Side chains at a nanobody interface with an HSP90-like ATPase domain protein

The target is a histidine kinase/HSP90-like ATPase domain-containing protein from Bacillota: MDNIVLKIPKKSEYMSTVRLTSSAIVNMSSFNVDEIQDIKVIISEICTFFIKNIEKYTESLEITYEIHKDKVIVEVTDLNEGQLPAINELQNDMSIMIIESLADNYTFDSENKKIIFEKIKK

The starting binder is a nanobody of 120 residues: DVQLVESGGGLVQAGGSLRLSCAASGFTFSGSPSYWGRQAPGKGREWVSGIYGRDGVPAYASSVKGRFTISRDNAKNTLYLQMNNLKPEDTALYYCAKDEESGDVIRTYWGQGTQVTVSS

Predicted structure:
């Protein structure tokens, strides 16, 4: 299993960079085009979620890719101080709805400002 | 003044097609994520599709993948949803939404919606 770490400025102007880089990284697995598109969309939506919900922006977002043959596990952490809203305050959040729809599994860690998801090849 | 206005809804038989439009004023669709969502009677809101970046990367909820196509015409400042092979469970109020960047802040703007009713 290979690990890749990307640090990116916490700014919406870098979301295309995140998607392009994620596509290149995940293409090292056996995912098809539709799966790769889903993965890069999930990652950029998580990043957008952090931009919307944690006011501090001077530190980076950190994206860790854990590459397996049949799956990828991605962890996005906001390195800024702050705290995410409780999950019950996010009932109509567009980013959460997208993550829930496209990821096979996800974990929401509000205290550590971390979202982890898994996408399994099929 | 930022405004999103949906159109193209209506009554259609199962198996039919509709094309929804979302016209934007006060901002442009290019660059920022844009979305279609829906809400069926008695249910919560559901994300349907999104389109991302200047290159227009599409994504779809599993329930509509292969049947719906999102697109964007930047010259007309309009977002589209082509809906094919419609099913009664697609009956809902369909609304568009857009993230808009202002400095370091992202805000989401929502349209009022257009009704789609699919009869069996």
């Amino acid at each position: 299993m290979d690990n890749i770490v990307l640090k990116i400025p916490k700014k919406s102007e870098y979301m295309s960079t995140v998607r392009l880089t994620s596509s290149a990284i995940v293409n090292m697995s056996s995912f098809n085009v539709d799966e790769i598109q889903d993965i890069k969309v999930i990652i950029s939506e998580i990043c957008t979620f952090f931009i919307k919900n944690i006011e501090k922006y001077t530190e980076s977002l950190e994206i860790t890719y854990e590459i397996h043959k049949d799956k990828v596990i991605v962890e996005v952490t906001d390195l800024n101080e702050g705290q995410l809203p409780a999950i019950n305050e996010l009932q109509n959040d567009m980013s959460i709805m997208i993550i829930e729809s496209l990821a096979d599994n996800y974990t929401f860690d509000s205290e550590n400002k971390k979202i982890i998801f898994e996408k399994i090849k099929k | 003044d930022v405004q999103l206005v949906e159109s193209g809804g209506g009554l259609v038989q199962a198996g039919g097609s509709l094309r929804l439009s979302c016209a934007a004023s006060g901002f442009t669709f290019s660059g920022s994520p844009s979305y279609w969502g829906r809400q069926a009677p008695g249910k919560g809101r559901e994300w349907v599709s999104g389109i991302y970046g200047r290159d227009g990367v599409p994504a779809y909820a599993s329930s509509v993948k292969g049947r719906f196509t999102i697109s964007r015409d930047n010259a007309k400042n309009t977002l589209y949803l082509q809906m094919n092979n419609l099913k009664p469970e697609d009956t809902a109020l369909y609304y568009c939404a857009k993230d808009e960047e202002s400095g370091d802040v992202i805000r989401t703007y929502w349209g009022q919606g257009t009704q789609v009713t699919v009869s069996s």

The site is mostly helical. With residues numbered sequentially along each chain, the target offers a hydrophobic patch at M94, I98 and L102, met by binder Y35 in CDR1 and by W47 and W110 in the framework. CDR2 lies against target R19, Q37, K40, V41 and E45, while CDR3 reaches target S12, I51, K52 and Y57.

Each mutant is made from the best design so far, the incumbent, and compared with it. All structures and binding changes here are computational predictions, not observations.

The V105T form of the binder is predicted to grip the target more tightly. Valine at this CDR3 position has no lasting contact, whereas threonine hydrogen bonds to the backbone of target I51. The two side chains are nearly the same shape, so the added hydroxyl is the likely cause, although binder Y35 and W47 also gain packing, on target E45 and M97 respectively. This mutant becomes the incumbent.

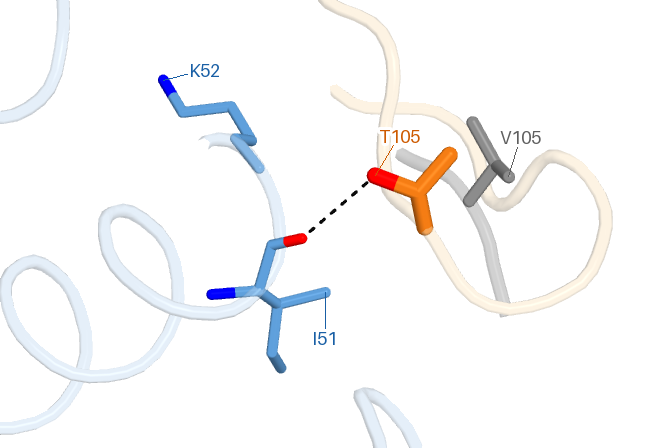
V105T beside target I51 and K52, with the old side chain in gray, the new one in orange and target residues in blue. In every panel, a dashed line is a polar contact in that particular model; a bond that most other predictions lack is treated as absent in the text.

The Y52F mutant, in CDR2, is weighed against the incumbent, and its predicted binding is better. Tyrosine rests against target R19, V41 and E45 and hydrogen bonds to E45. Phenylalanine gives up that bond and the R19 contact but reaches target I98. Binder Y35 also loses its hold on target E45, and binder W47 its contact with target M97. A plain ring may suit the nonpolar surface of target V41 and I98 well enough to outweigh these losses. Y52F is carried forward.

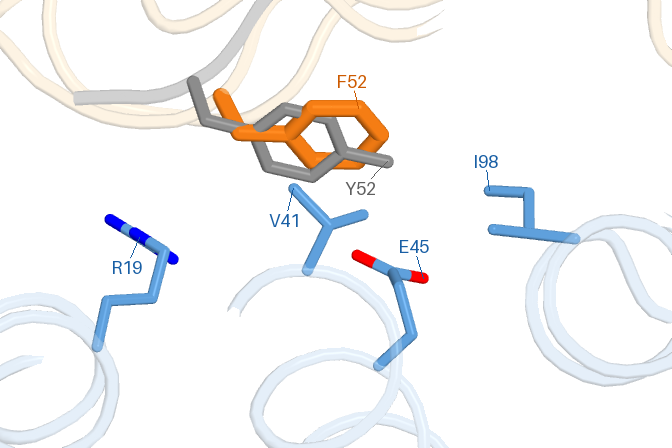
Y52F with target R19, V41, E45 and I98.

With D104Y present, the binder's hold on the target is expected to stay about the same. Aspartate and tyrosine at this CDR3 position both lie against target Y57, and the larger ring finds no further partner. The incumbent stands.

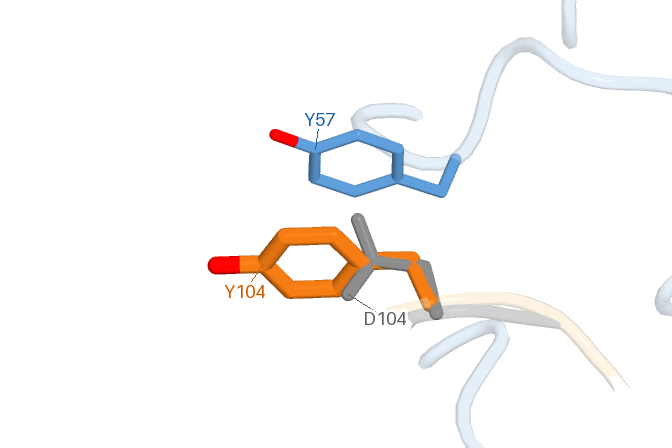
D104Y next to target Y57.

It would seem that Y35L leaves predicted affinity lower. Leucine touches target M94 and I98 just as the CDR1 tyrosine does, and binder D104 even gains a hydrogen bond to target Y57, so the contacts do not explain the loss. Perhaps a broad ring covers the hydrophobic patch more fully. Tyrosine stays.

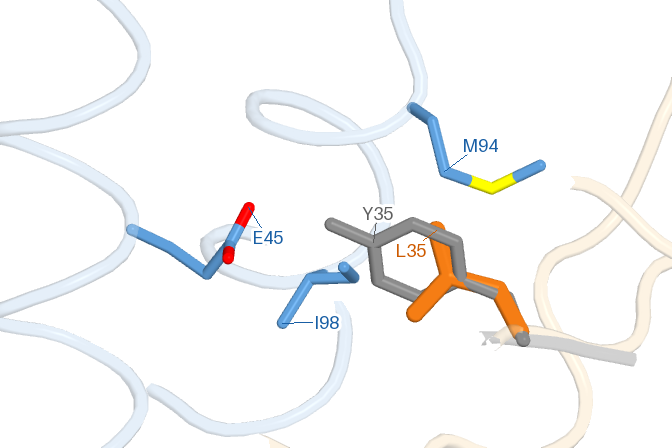
Y35L with target E45, M94 and I98.

The T108Q mutant is computed to bind the target worse. Threonine in this part of CDR3 only grazes target K52, while the longer glutamine settles against it. Elsewhere, binder V57 loses contact with target Q37, which may mean that accommodating glutamine shifts the binder. The mutation is dropped, a reminder that a new contact need not be a net gain.

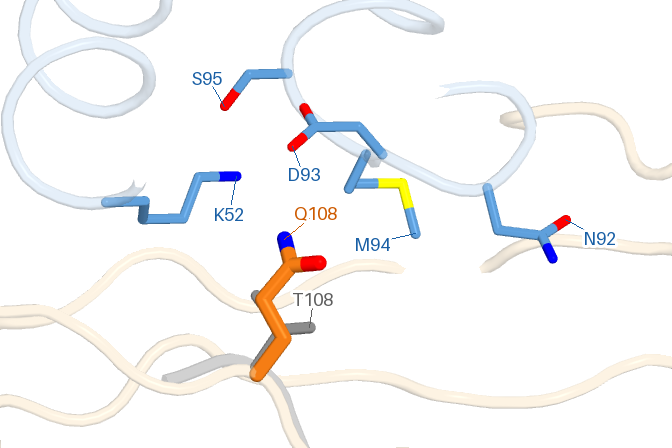
T108Q with target K52, N92, D93, M94 and S95.

T105Y is set against the incumbent, and its modelled binding is inferior. In the incumbent, binder T105 hydrogen bonds both to the backbone of target I51 and to target Y57. Tyrosine keeps no stable contact at all. It too has a hydroxyl, but presumably carries it too far from the main chain to meet the same partners. Threonine is retained.

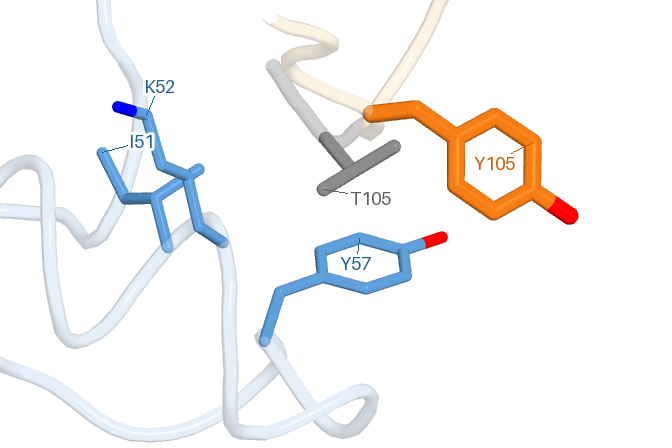
T105Y with target I51, K52 and Y57.

The I106D form is predicted to grip the target far less tightly. This CDR3 isoleucine nestles against target S12, I51 and K52, of which aspartate keeps only K52. The damage spreads along the loop: binder E101 and D104 lose their packing on target S12 and Y57 respectively, and binder T105 loses its bond to the target backbone. A salt bridge gained between binder D99 and target K52 does not compensate. Isoleucine appears to be a hydrophobic anchor that positions its neighbors, and it stays.

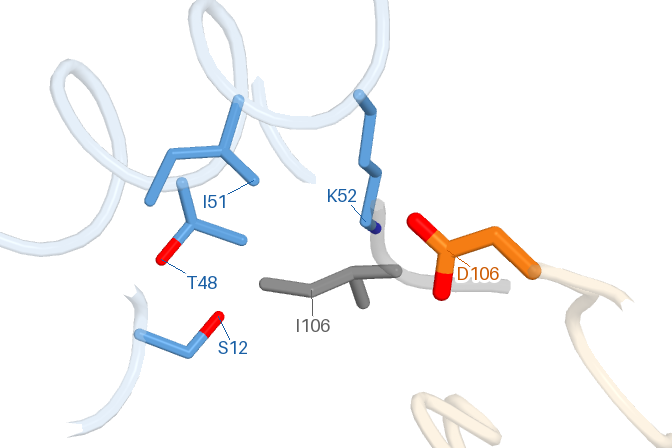
I106D with target S12, T48, I51 and K52.

The T105D mutant is compared with the incumbent, and its computed binding is judged worse. Both of threonine's hydrogen bonds disappear, and aspartate merely brushes target I51 and K52. A carboxylate cannot donate a hydrogen bond as a hydroxyl can. Taken with valine and tyrosine, this suggests that the position needs a donor on a short side chain. The incumbent is unchanged.

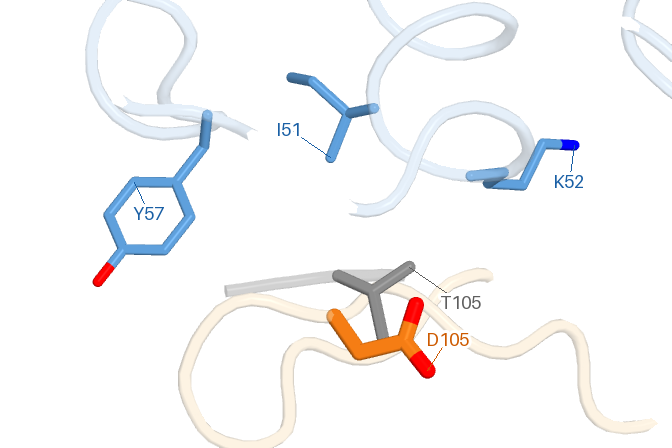
T105D with target I51, K52 and Y57.

With V57T in place, the binder's predicted grip holds about steady. The CDR2 valine contacts target Q37, K40 and V41. Threonine keeps only K40, while binder W47 regains target M97. The losses and the gain may roughly cancel, and the mutation is not adopted.

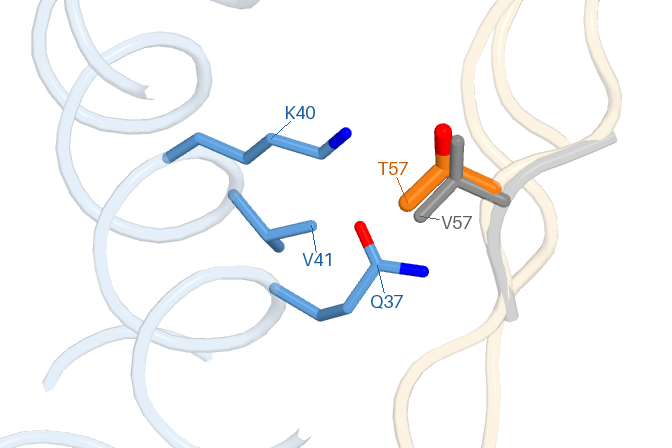
V57T with target Q37, K40 and V41.

G53R appears to leave predicted affinity far lower. The CDR2 glycine makes only glancing contact with target R19. With arginine, the binder cannot be placed reliably on the target, so there are no new contacts to interpret. A plausible reading is that a long, positive side chain lacks room here and is repelled by the target's arginine, or that the loop needs glycine's backbone freedom. Glycine is kept.

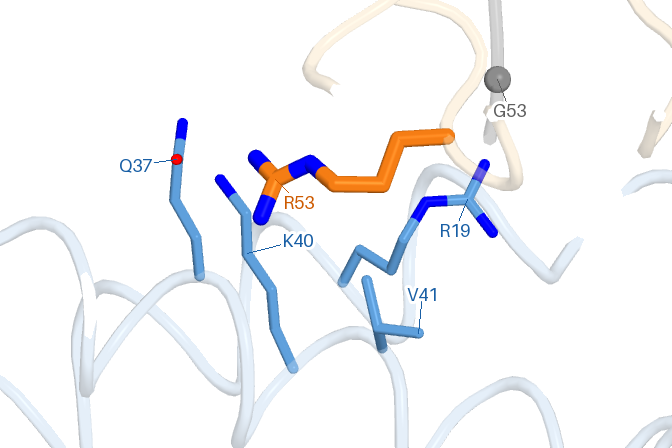
G53R laid onto the incumbent's pose, with target R19, Q37, K40 and V41.

The P58I mutant is predicted to bind the target better. Proline and isoleucine alike only skim target Q37, so the contacts of this CDR2 residue do not account for the gain. The changes lie elsewhere: the backbone of binder F52 now hydrogen bonds to target R19, binder V57 leans on the same arginine, and binder W47 picks up target M97. Replacing the rigid proline may let the loop settle more favorably. This mutant becomes the incumbent.

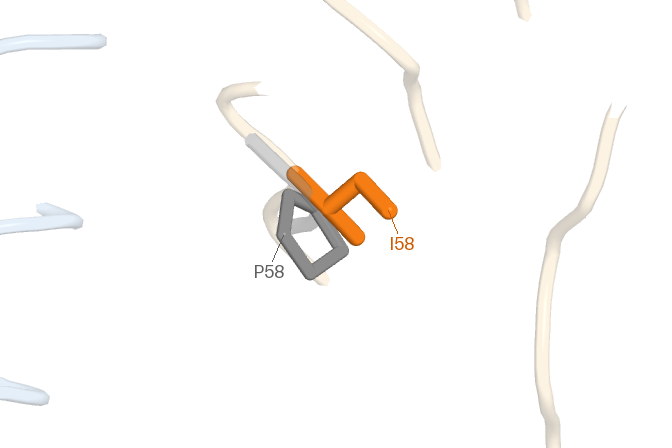
P58I, with no target residue close enough to be drawn.

When S102G is set against the incumbent, their modelled binding is indistinguishable. Neither residue at this CDR3 position holds a contact with the target, but the neighbors rearrange. The backbone of binder G103 gains hydrogen bonding to target S12, and binder I106 reaches target T48. In exchange, binder E101 loses its bond to target S12, and binder T105 its bond to target I51. The more flexible loop seems to trade one arrangement for a comparable one, and serine stays.

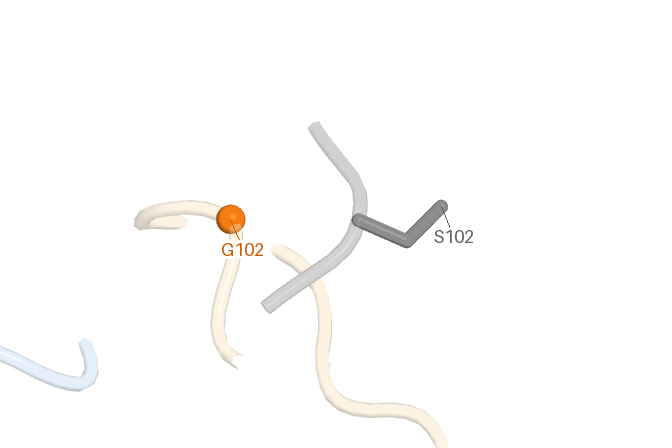
S102G, with no target residue near enough to appear.

The R54G form is expected to grip the target about as tightly. Neither arginine nor glycine engages the target consistently from this CDR2 position, which probably explains why so large a side chain can be removed at no evident cost. The incumbent remains.

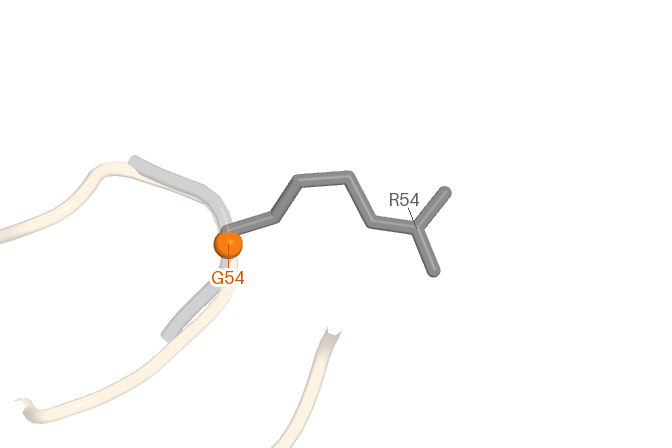
R54G, with no target residue within drawing range.

The E101L mutant is assessed against the incumbent, and its predicted binding is equivalent. The CDR3 glutamate lies against target S12 and hydrogen bonds to it, whereas leucine hardly reaches it. That bond may be worth little, as is common when water can satisfy both partners. The mutation is not taken up.

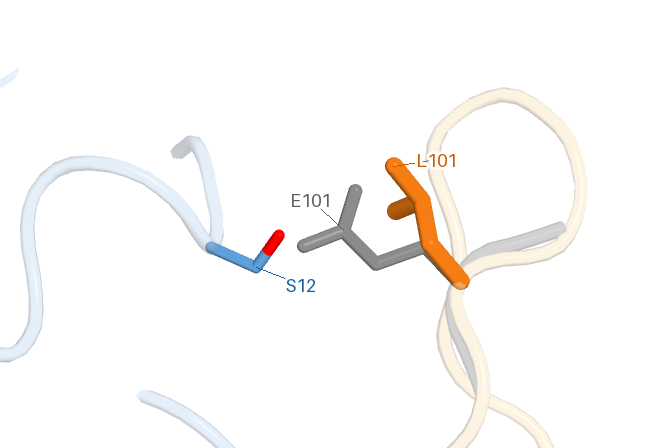
E101L next to target S12.

With D104Y introduced again, now alongside P58I, the binder's computed hold is about unchanged. As before, either side chain rests on target Y57, and the ring brings no evident advantage. Aspartate stays.

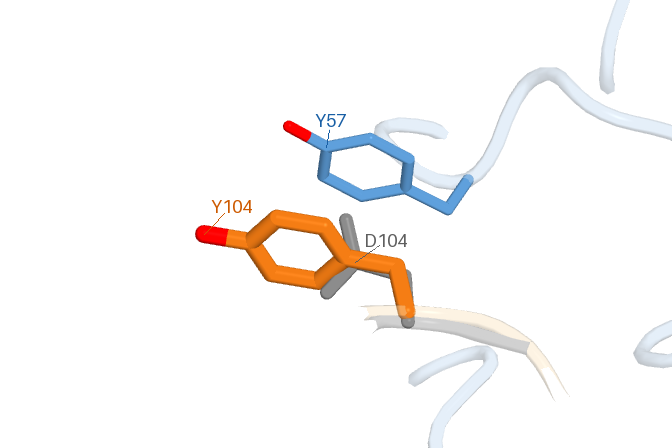
D104Y in the P58I background, next to target Y57.

The best design of the series is Y52F+P58I+V105T, which is predicted to bind far better than the start, with a confidently modelled interface. Its sequence is: DVQLVESGGGLVQAGGSLRLSCAASGFTFSGSPSYWGRQAPGKGREWVSGIFGRDGVIAYASSVKGRFTISRDNAKNTLYLQMNNLKPEDTALYYCAKDEESGDTIRTYWGQGTQVTVSS

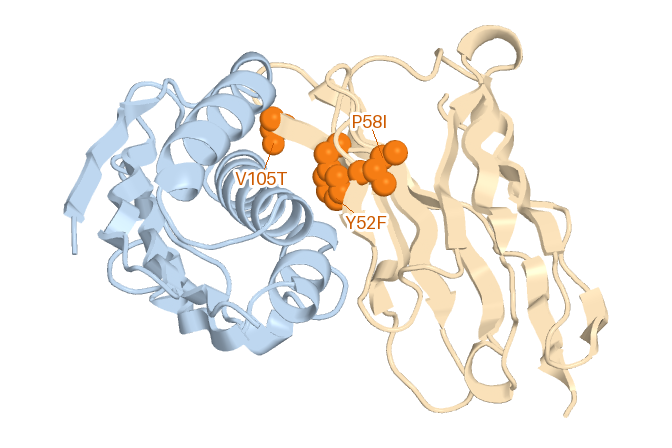
The whole final complex, with the target in pale blue, the binder in pale orange and the side chains that differ from the start as orange spheres.

For this target, the predictions favor aromatic cover over the hydrophobic patch formed by its M94, M97, I98 and L102. Binder Y35, W47 and W110 supply that cover. Tyrosine does better than leucine at position 35, while the tryptophans are implicated by their contacts alone. At binder position 52, phenylalanine is preferred to tyrosine against target V41, E45 and I98.

In CDR2, the predictions favor glycine at 53 and isoleucine over proline at 58, with the loop engaging target R19. Salt bridges from binder D55 to target R19 and from binder framework K65 to target D38 complete this side of the model, though neither is tested by mutation. In CDR3, they favor a hydrophobic anchor at 106 and a short hydrogen bond donor, threonine, at 105.

The binder changes to avoid, by these predictions, are above all aspartate at 106 and arginine at 53, followed by tyrosine or aspartate at 105, leucine at 35 and glutamine at 108. Binder positions 54, 57, 101, 102 and 104 tolerate the substitutions tried, without predicted gain.